# Side-chain choices in an antibody Fv against a bacterial ATPase

The target, a bacterial ATPase or possibly one domain of it: MNKALYIALSFLISTSVFGQKKADVTFSVRGNCGMCEEKIEAAYDVKGIVSADYDLEHEEMHVVYKTKYFNCIMCVQRLAANVGYDTQDVKANDDVYNELADCCKYRTSEQKKSCSGNH

The starting Fv: VH: EVQLVESGGGLVKPGGSLRLSCAASGFTFDDFRMHWVRQTPEKRLEWVATIRGGSDKKYFPDSVKGRFTISRDNAKNSLYLQMNSLRAEDTAVYYCARRYDDPYDIYITALAVWGQGTTVTVSS VL: DIVMTQTPLSLSVTPGQPASISCKSSQRLLYFDGLSRLNWYLQKPGQSPQLLIYYASTRFSGVPDRFSGSGSGTDFTLKISRVEAEDVGVYYCMQSLQLPRTFGGGTKVEIK

Backbone model:
Amino acid sequence: MNKALYIALSFLISTSVFGQKKADVTFSVRGNCGMCEEKIEAAYDVKGIVSADYDLEHEEMHVVYKTKYFNCIMCVQRLAANVGYDTQDVKANDDVYNELADCCKYRTSEQKKSCSGNH
Amino acid sequence: EVQLVESGGGLVKPGGSLRLSCAASGFTFDDFRMHWVRQTPEKRLEWVATIRGGSDKKYFPDSVKGRFTISRDNAKNSLYLQMNSLRAEDTAVYYCARRYDDPYDIYITALAVWGQGTTVTVSS
Amino acid sequence: DIVMTQTPLSLSVTPGQPASISCKSSQRLLYFDGLSRLNWYLQKPGQSPQLLIYYASTRFSGVPDRFSGSGSGTDFTLKISRVEAEDVGVYYCMQSLQLPRTFGGGTKVEIK
């Protein structure tokens, strides 16, 4: 009688999940067009990223992530850098940057550009 | 075991509305983007909506933008699709789907978990 | 949008014989890691789609080794070395590089 109840209570307690620790960070990410915004945000479509919102006007990235999957802010910034976009603390690989559409070449222009969907 | 179960399909007149639900189990729901994909009577598969884990961003193709919205309740492990201003071409089987979860590769984007689907018929 | 063109529309295959399905994308599907975001699905009669292959050539867990994928860039192929009765259904390619996610039109495979 009590043995089955203890097993059920123990199982319920052991399967209870406390909310995982999250970090809410903001960091700069270079970008100059709407296609940049889409590509930057798409780079955050990975496990452990709860939300990711890029503000193209201010070149700011707002990320909520679970610290179980990312243990440093530079690790989170690297997601954007991997797809060609310089961040506050991480430079994108030159070859990846050079593969960006000309309208997205933010290292050589400060002006926001309108792209024709050329990626 | 990971499961997705859709519900809420039915027959509706053009211009009507319908709300679909997807119950998720067996995984940490808010870790994942969730997707709706539909299959037309001609057997074509079409992506319909995506929502991030935090509900901060929602994405739609032009064919449904402004008519459909997607939401989630992470406390209830539930995903929703609100369909308004329905048209005959929205007739389809609607699936919810989730990416392949590999503990060693966060970059996989393939949709590996699908529900059984719920049928929406838009007809006069 | 990335257009996925799949051929043929249907195949009728004698059991034990090979089958080959082509998928072409209107844009390259390579990501920064050098892996193509091209996926193959099988939808058996009365079932939802099931993942067979991701990264163009990597078999999903539990998928028999008679299924193989190849290609990179824009041209992709799914091969079934010896078609079995359980392989009947509609095969789809899908690109998962960007939104909108887009699918090929499907290839129906039948035994005969």
């Amino acid at each position: 009688m009590n043995k089955a109840l203890y097993i059920a209570l123990s199982f319920l307690i052991s399967t209870s999940v406390f909310g995982q620790k999250k970090a809410d960070v903001t960091f700069s990410v270079r970008g100059n067009c709407g296609m940049c915004e889409e590509k930057i945000e798409a780079a955050y479509d990975v496990k452990g990223i709860v939300s990711a919102d890029y503000d193209l006007e201010h070149e700011e990235m707002h990320v909520v992530y679970k610290t179980k999957y990312f243990n440093c802010i530079m690790c989170v910034q690297r997601l954007a850098a991997n797809v060609g976009y310089d961040t506050q603390d991480v430079k994108a690989n030159d070859d990846v940057y050079n593969e960006l559409a000309d309208c997205c070449k933010y290292r050589t222009s400060e002006q926001k550009k309108s792209c024709s969907g050329n990626h | 075991e990971v499961q997705l179960v859709e519900s809420g399909g039915g027959l509706v007149k053009p211009g009507g509305s319908l709300r679909l639900s997807c119950a998720a189990s067996g995984f940490t729901f808010d870790d994942f983007r969730m997707h709706w994909v539909r299959q037309t009577p001609e057997k074509r598969l079409e992506w319909v909506a995506t929502i991030r884990g935090g509900s901060d961003k929602k994405y739609f193709p032009d064919s449904v933008k402004g008519r459909f919205t997607i939401s989630r309740d992470n406390a209830k492990n539930s995903l929703y699709l609100q369909m308004n201003s329905l048209r005959a071409e929205d007739t389809a089987v609607y699936y919810c789907a989730r990416r392949y979860d590999d503990p060693y590769d966060i970059y996989i984007t393939a949709l590996a978990v699908w529900g059984q689907g719920t049928t929406v018929t838009v007809s006069s | 949008d990335i257009v996925m063109t799949q051929t043929p529309l249907s195949l009728s295959v004698t059991p034990g014989q090979p089958a080959s399905i082509s998928c072409k994308s209107s844009q390259r599907l390579l990501y920064f890691d050098g892996l193509s975001r091209l996926n193959w699905y099988l939808q058996k009669p009365g079932q939802s789609p099931q993942l067979l292959i991701y990264y163009a050539s990597t078999r999903f867990s539990g998928v028999p080794d008679r299924f193989s994928g190849s290609g990179s860039g824009t041209d992709f192929t799914l091969k079934i070395s010896r078609v079995e009765a359980e392989d009947v259904g509609v095969y789809y390619c899908m690109q998962s590089l960007q939104l909108p996610r887009t699918f090929g039109g499907g290839t129906k495979v039948e035994i005969k």

The site centres on target residues Glu38 to Asp53, which run from a helix through a loop into a strand. Lys66, Tyr69 and Phe70 extend it, as do helical surfaces around Asn82 and Glu99. HC and LC mark the binder's heavy and light chains, residues without either label are the target's, and numbering is sequential along each chain. Every structure and binding outcome here is a computational prediction rather than a measurement. Each trial is compared with the parent sequence, meaning the best design up to that point.

## CDR-H2 and CDR-H3 around the central loop

Trial 1 is HC I106L, and for this variant the predicted strength of binding shrinks. HC Ile106 rests against Val46 and Phe70, whereas the leucine variant cannot be placed reliably. Both side chains are hydrophobic and equal in size, so the position of the branch may matter to the fit.

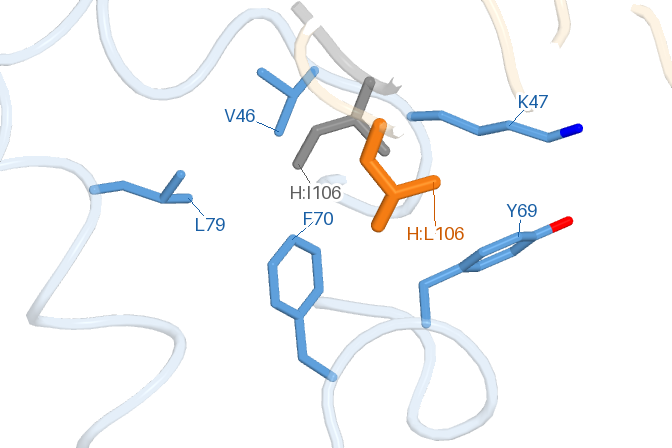
HC I106L near target Val46 and Phe70, with the old side chain gray, the new one orange and target residues blue. In every panel, a dashed line is a polar contact in that particular model; only those that persist from model to model count as bonds in the text.

Were the binder to take on HC R52Y, as in trial 2, the expected result would be a loss of binding. HC Arg52 forms a salt bridge with Glu41 and lies against Ala52, hydrogen bonding to its backbone. Tyrosine may not repay the loss of those interactions, but its model is too uncertain to show why.

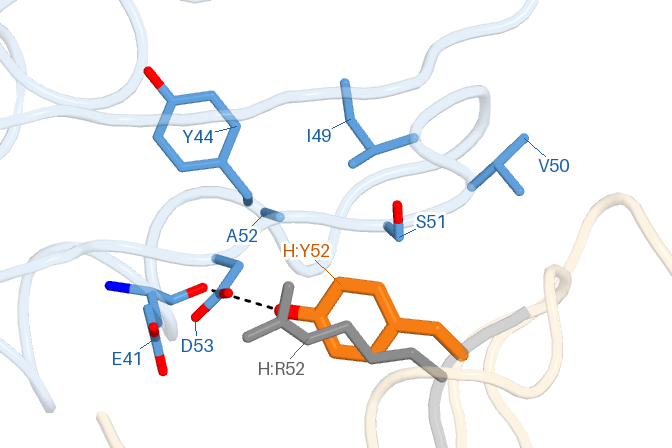
HC R52Y with target Glu41, Tyr44 and Ala52.

Following HC D101K in trial 3, computed affinity decreases relative to the parent sequence. HC Asp101 sits against Lys47 and pairs with its charge. No dependable pose emerges for the variant, though repulsion between the lysines is a natural explanation.

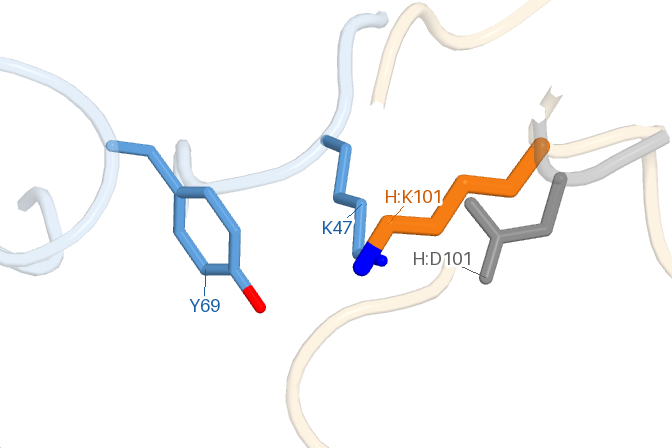
HC D101K laid onto the parent's pose, beside target Lys47 and Tyr69.

## CDR-H2 and CDR-L1 on the strand and helices

For the HC R52F/LC F32G variant of trial 4, the predicted strength of binding grows greatly. HC Phe52 gives up the Glu41 salt bridge and sets its ring against Tyr44 and Ala52. Where LC Phe32 leans on Asn82, LC Gly32 makes a backbone-to-backbone hydrogen bond, perhaps because the loop can approach more closely without a side chain.

The pose also shifts, bringing HC Tyr59 onto Glu38 and HC Ser55 onto Ser51, while HC Asp30 loses its bridge to Lys66. This trial cannot divide the credit between the mutations, and both are carried forward.

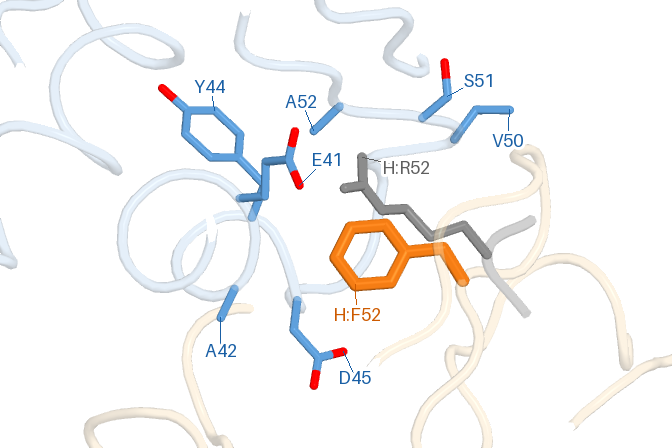
HC R52F with target Glu41, Tyr44 and Ala52.

Adopting HC K57H/LC Y31N, trial 5, would bring a large predicted loss of binding. HC Lys57 forms salt bridges with Glu41 and Asp53, while LC Tyr31 covers Asn82 and Val83 and hydrogen bonds to the former. Histidine is shorter than lysine and mostly neutral, and asparagine lacks tyrosine's broad ring. Either could be responsible, and there is no trustworthy pose to consult.

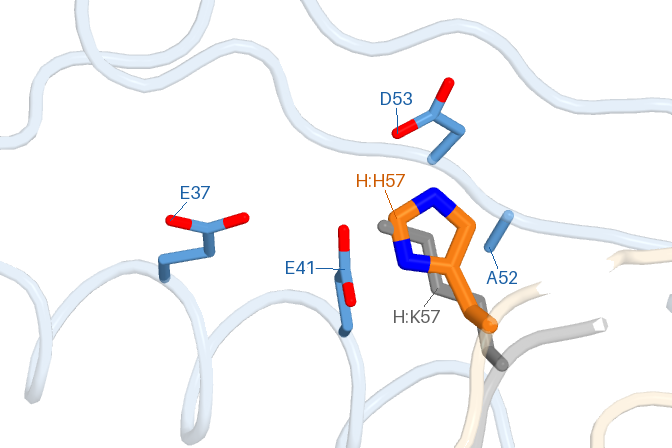
HC K57H with target Glu41, Ala52 and Asp53.

## The base of CDR-H3

After HC R99I in trial 6, modelled affinity increases over the parent sequence. HC Arg99 only grazes Asp45 and Lys47, whereas isoleucine settles against Val46. A compact hydrophobic group plausibly suits this valine better than a long cation close to Lys47. Elsewhere, HC Asp30 regains Lys66 and HC Asp31 gains a backbone hydrogen bond with Gly48, although HC Ile106 leaves Lys47. The mutation joins the parent sequence.

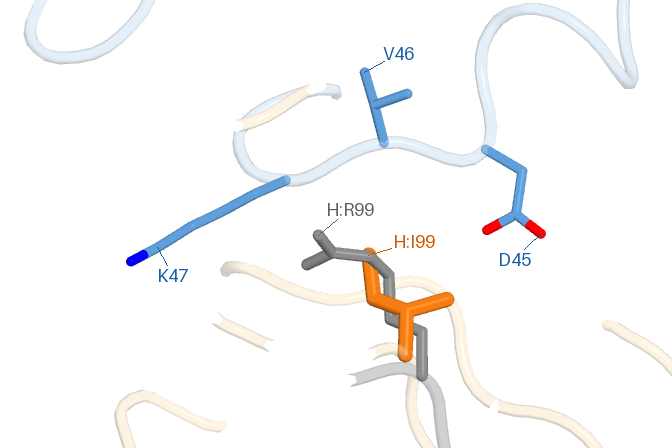
HC R99I beside target Asp45, Val46 and Lys47.

## CDR-H1, CDR-H2 and the light-chain loops

With HC K57Y/LC L30K in trial 7, computed binding strength shrinks sharply. Tyrosine cannot reproduce the charge pairing of HC Lys57 with Glu41 and Asp53. LC Leu30 nestles against Asp95, Val96 and Glu99, where its branched, nonpolar shape may matter more than a complementary charge. The variant has no convincing pose, so both explanations are tentative.

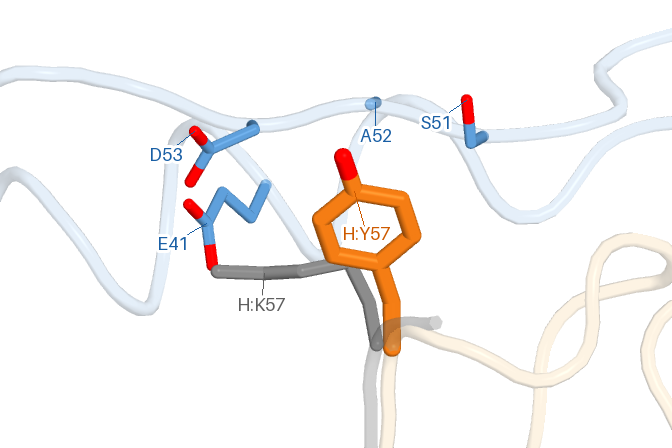
HC K57Y with target Glu41, Ser51, Ala52 and Asp53.

If the binder took on HC D31L/LC Y31S, trial 8, a large loss of binding would be expected. HC Asp31 has a salt bridge to Lys66, a hydrogen bond to Tyr69 and a backbone bond with Gly48. Leucine still touches Lys66 and Tyr69 but makes none of those polar links. LC Ser31 hydrogen bonds to the Asn82 backbone without the tyrosine's packing on Asn82 and Val83. Both changes could contribute.

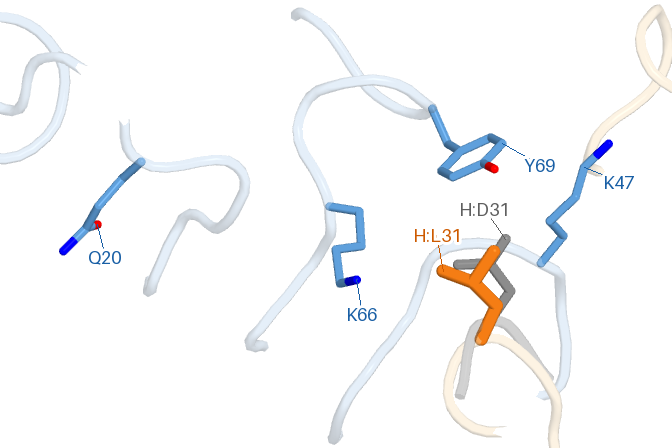
HC D31L with target Lys47, Lys66 and Tyr69.

Predicted affinity decreases following HC D30L/HC D31E in trial 9. HC Leu30 surrenders the Lys66 salt bridge and finds no lasting partner. HC Glu31 keeps its bonds to Lys66 and Tyr69, but loses the aspartate's close packing and the Gly48 backbone bond. Length may therefore matter as well as charge, although the neighbouring mutation could also account for the drop.

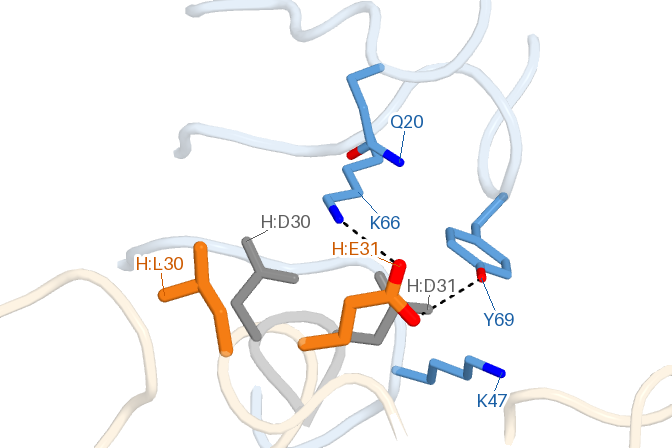
HC D30L/HC D31E with target Lys47, Lys66 and Tyr69.

For the LC L99F variant in trial 10, modelled binding weakens. LC Leu99 touches Ala42, and phenylalanine keeps that contact while also reaching Glu38. However, HC Asp31 comes away from Lys47 and HC Phe52 from Ile49, suggesting that the bulkier ring gains local contact at the expense of the heavy chain's fit.

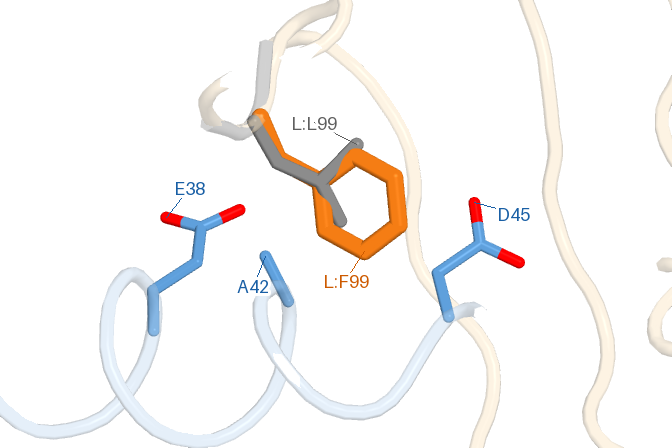
LC L99F with target Glu38, Ala42 and Asp45.

Taking on HC D30Y/LC L30K in trial 11 would mean a large loss of predicted binding. The mutations remove the acid that pairs with Lys66 and the leucine lying against Asp95, Val96 and Glu99, and the variant cannot be positioned with confidence. LC L30K is shared with trial 7, which makes it a suspect, but neither trial tests it alone.

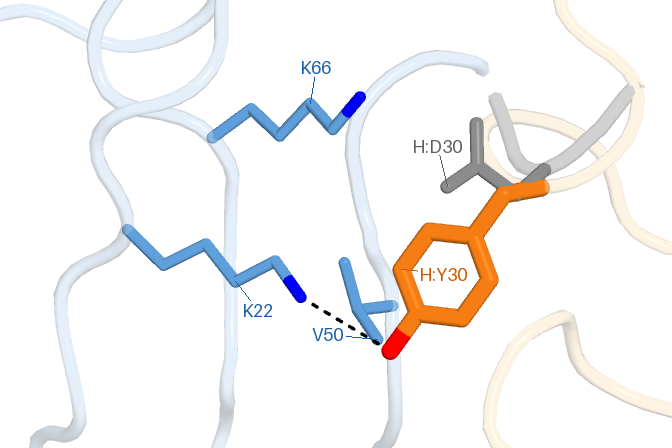
HC D30Y with target Lys22, Val50 and Lys66.

## CDR-L1 at Asn82

Following LC G32F in trial 12, computed affinity falls far below that of the parent sequence. The restored phenylalanine presses on Asn82 in place of glycine's backbone hydrogen bond. LC Leu30 loses Val96, LC Arg28 loses its backbone bond to Glu99, and even HC Ile99 parts from Val46. This single reversion shows that the glycine matters in this background, probably by letting the whole Fv seat more snugly.

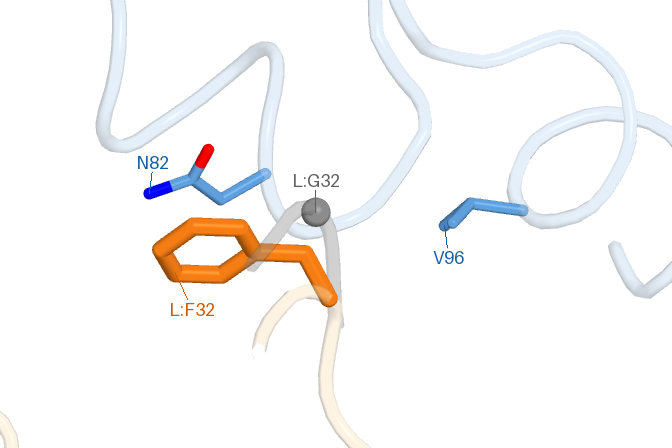
LC G32F beside target Asn82 and Val96.

For HC F32Y/LC G32F, trial 13, the expected strength of binding again shrinks greatly. HC Tyr32 retains the phenylalanine's contact with Lys47 and adds a hydrogen bond to it. Yet LC Phe32 again replaces the Asn82 backbone bond with packing, and HC Ile99 again loses Val46. The reversion is probably enough to explain the result, and the added hydroxyl does not rescue it.

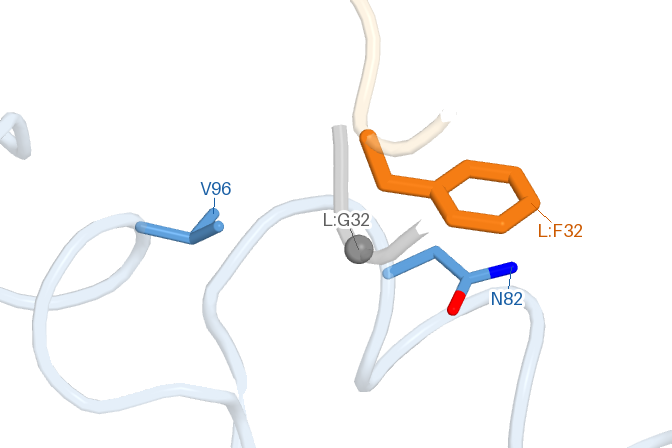
The LC G32F mutation of this pair, with target Asn82 and Val96.

## The heavy chain along Asp45 to Val50

Were the binder to take on HC R33N, as in trial 14, the predicted result would be improved binding. HC Arg33 forms a salt bridge with Asp45 and hydrogen bonds to the Ala42 backbone, while asparagine simply hydrogen bonds to Asp45. That acid still has a charged partner in LC Arg101, and HC Phe52 now rests against it too. A smaller, neutral side chain may relieve crowding of positive groups here. The mutation is kept.

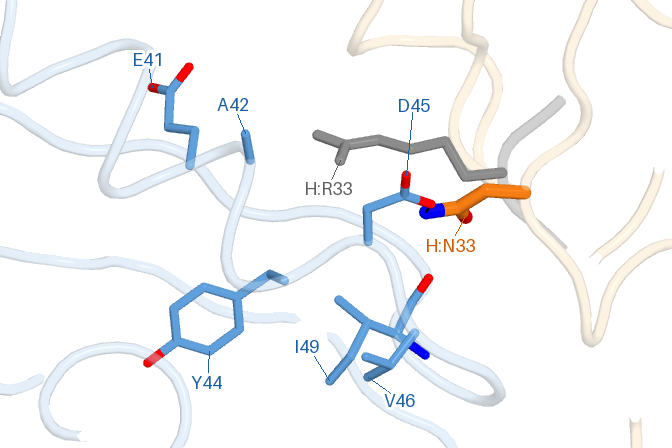
HC R33N with target Ala42, Tyr44 and Asp45.

Modelled affinity following HC G53A in trial 15 is roughly maintained. Glycine and alanine both only brush Ile49 and Val50, so the methyl group seems tolerated without adding much. HC Asp30 gains a backbone hydrogen bond to Lys66 with no clear benefit, and the parent sequence stays as it is.

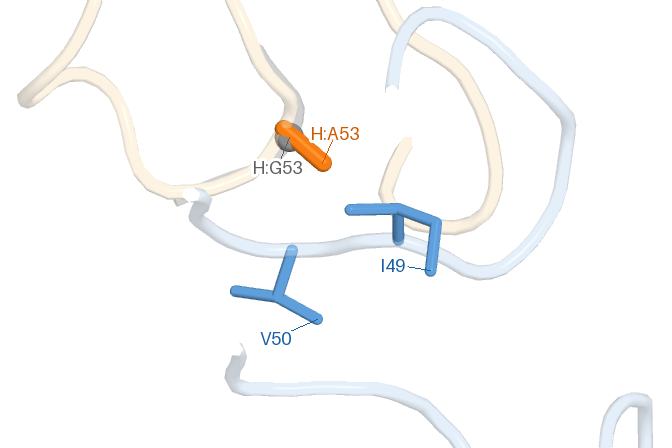
HC G53A beside target Ile49 and Val50.

## The whole interface

The highest-ranked design carries HC R33N/HC R52F/HC R99I/LC F32G and is predicted to bind far better than the start, with a confidently modelled interface.

Its sequence: VH: EVQLVESGGGLVKPGGSLRLSCAASGFTFDDFNMHWVRQTPEKRLEWVATIFGGSDKKYFPDSVKGRFTISRDNAKNSLYLQMNSLRAEDTAVYYCARIYDDPYDIYITALAVWGQGTTVTVSS VL: DIVMTQTPLSLSVTPGQPASISCKSSQRLLYGDGLSRLNWYLQKPGQSPQLLIYYASTRFSGVPDRFSGSGSGTDFTLKISRVEAEDVGVYYCMQSLQLPRTFGGGTKVEIK

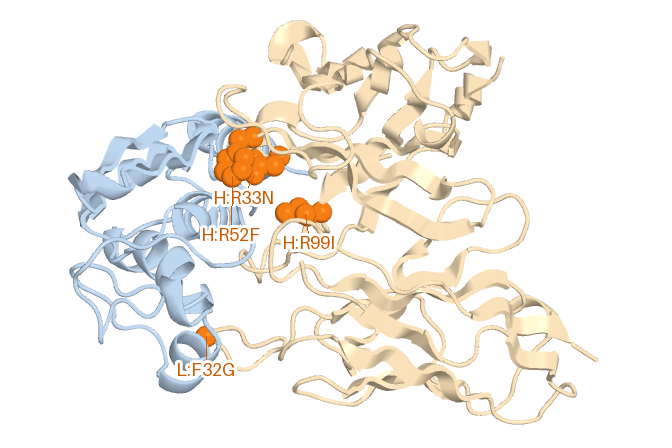
The final complex, with the target pale blue, the binder pale orange and side chains that differ from the start as orange spheres.

The predictions favor acids facing the target's lysines, with HC Asp30 and HC Asp31 at Lys66 and HC Asp101 at Lys47. They also favor keeping HC Lys57 between Glu41 and Asp53. Of these, only HC Asp101 is tested alone. At Asp45, which LC Arg101 already serves, neutral HC Asn33 is preferred to another arginine.

For nonpolar contact, the models favor isoleucine at HC 99 and HC 106, against Val46 and Phe70 respectively, with HC Tyr107 on Leu79. HC Phe52 spans Tyr44 and the start of the strand, though its separate contribution is unknown. On the light chain they favor LC Gly32 bonding to the Asn82 backbone and, on the evidence of paired mutations, aromatic LC Tyr31 and aliphatic LC Leu30 beside it.

The predictions argue against phenylalanine at LC 32 or LC 99, lysine at HC 101, leucine at HC 106 and tyrosine at HC 52. Overall, they favor side chains that fit locally while leaving both chains well seated on the target.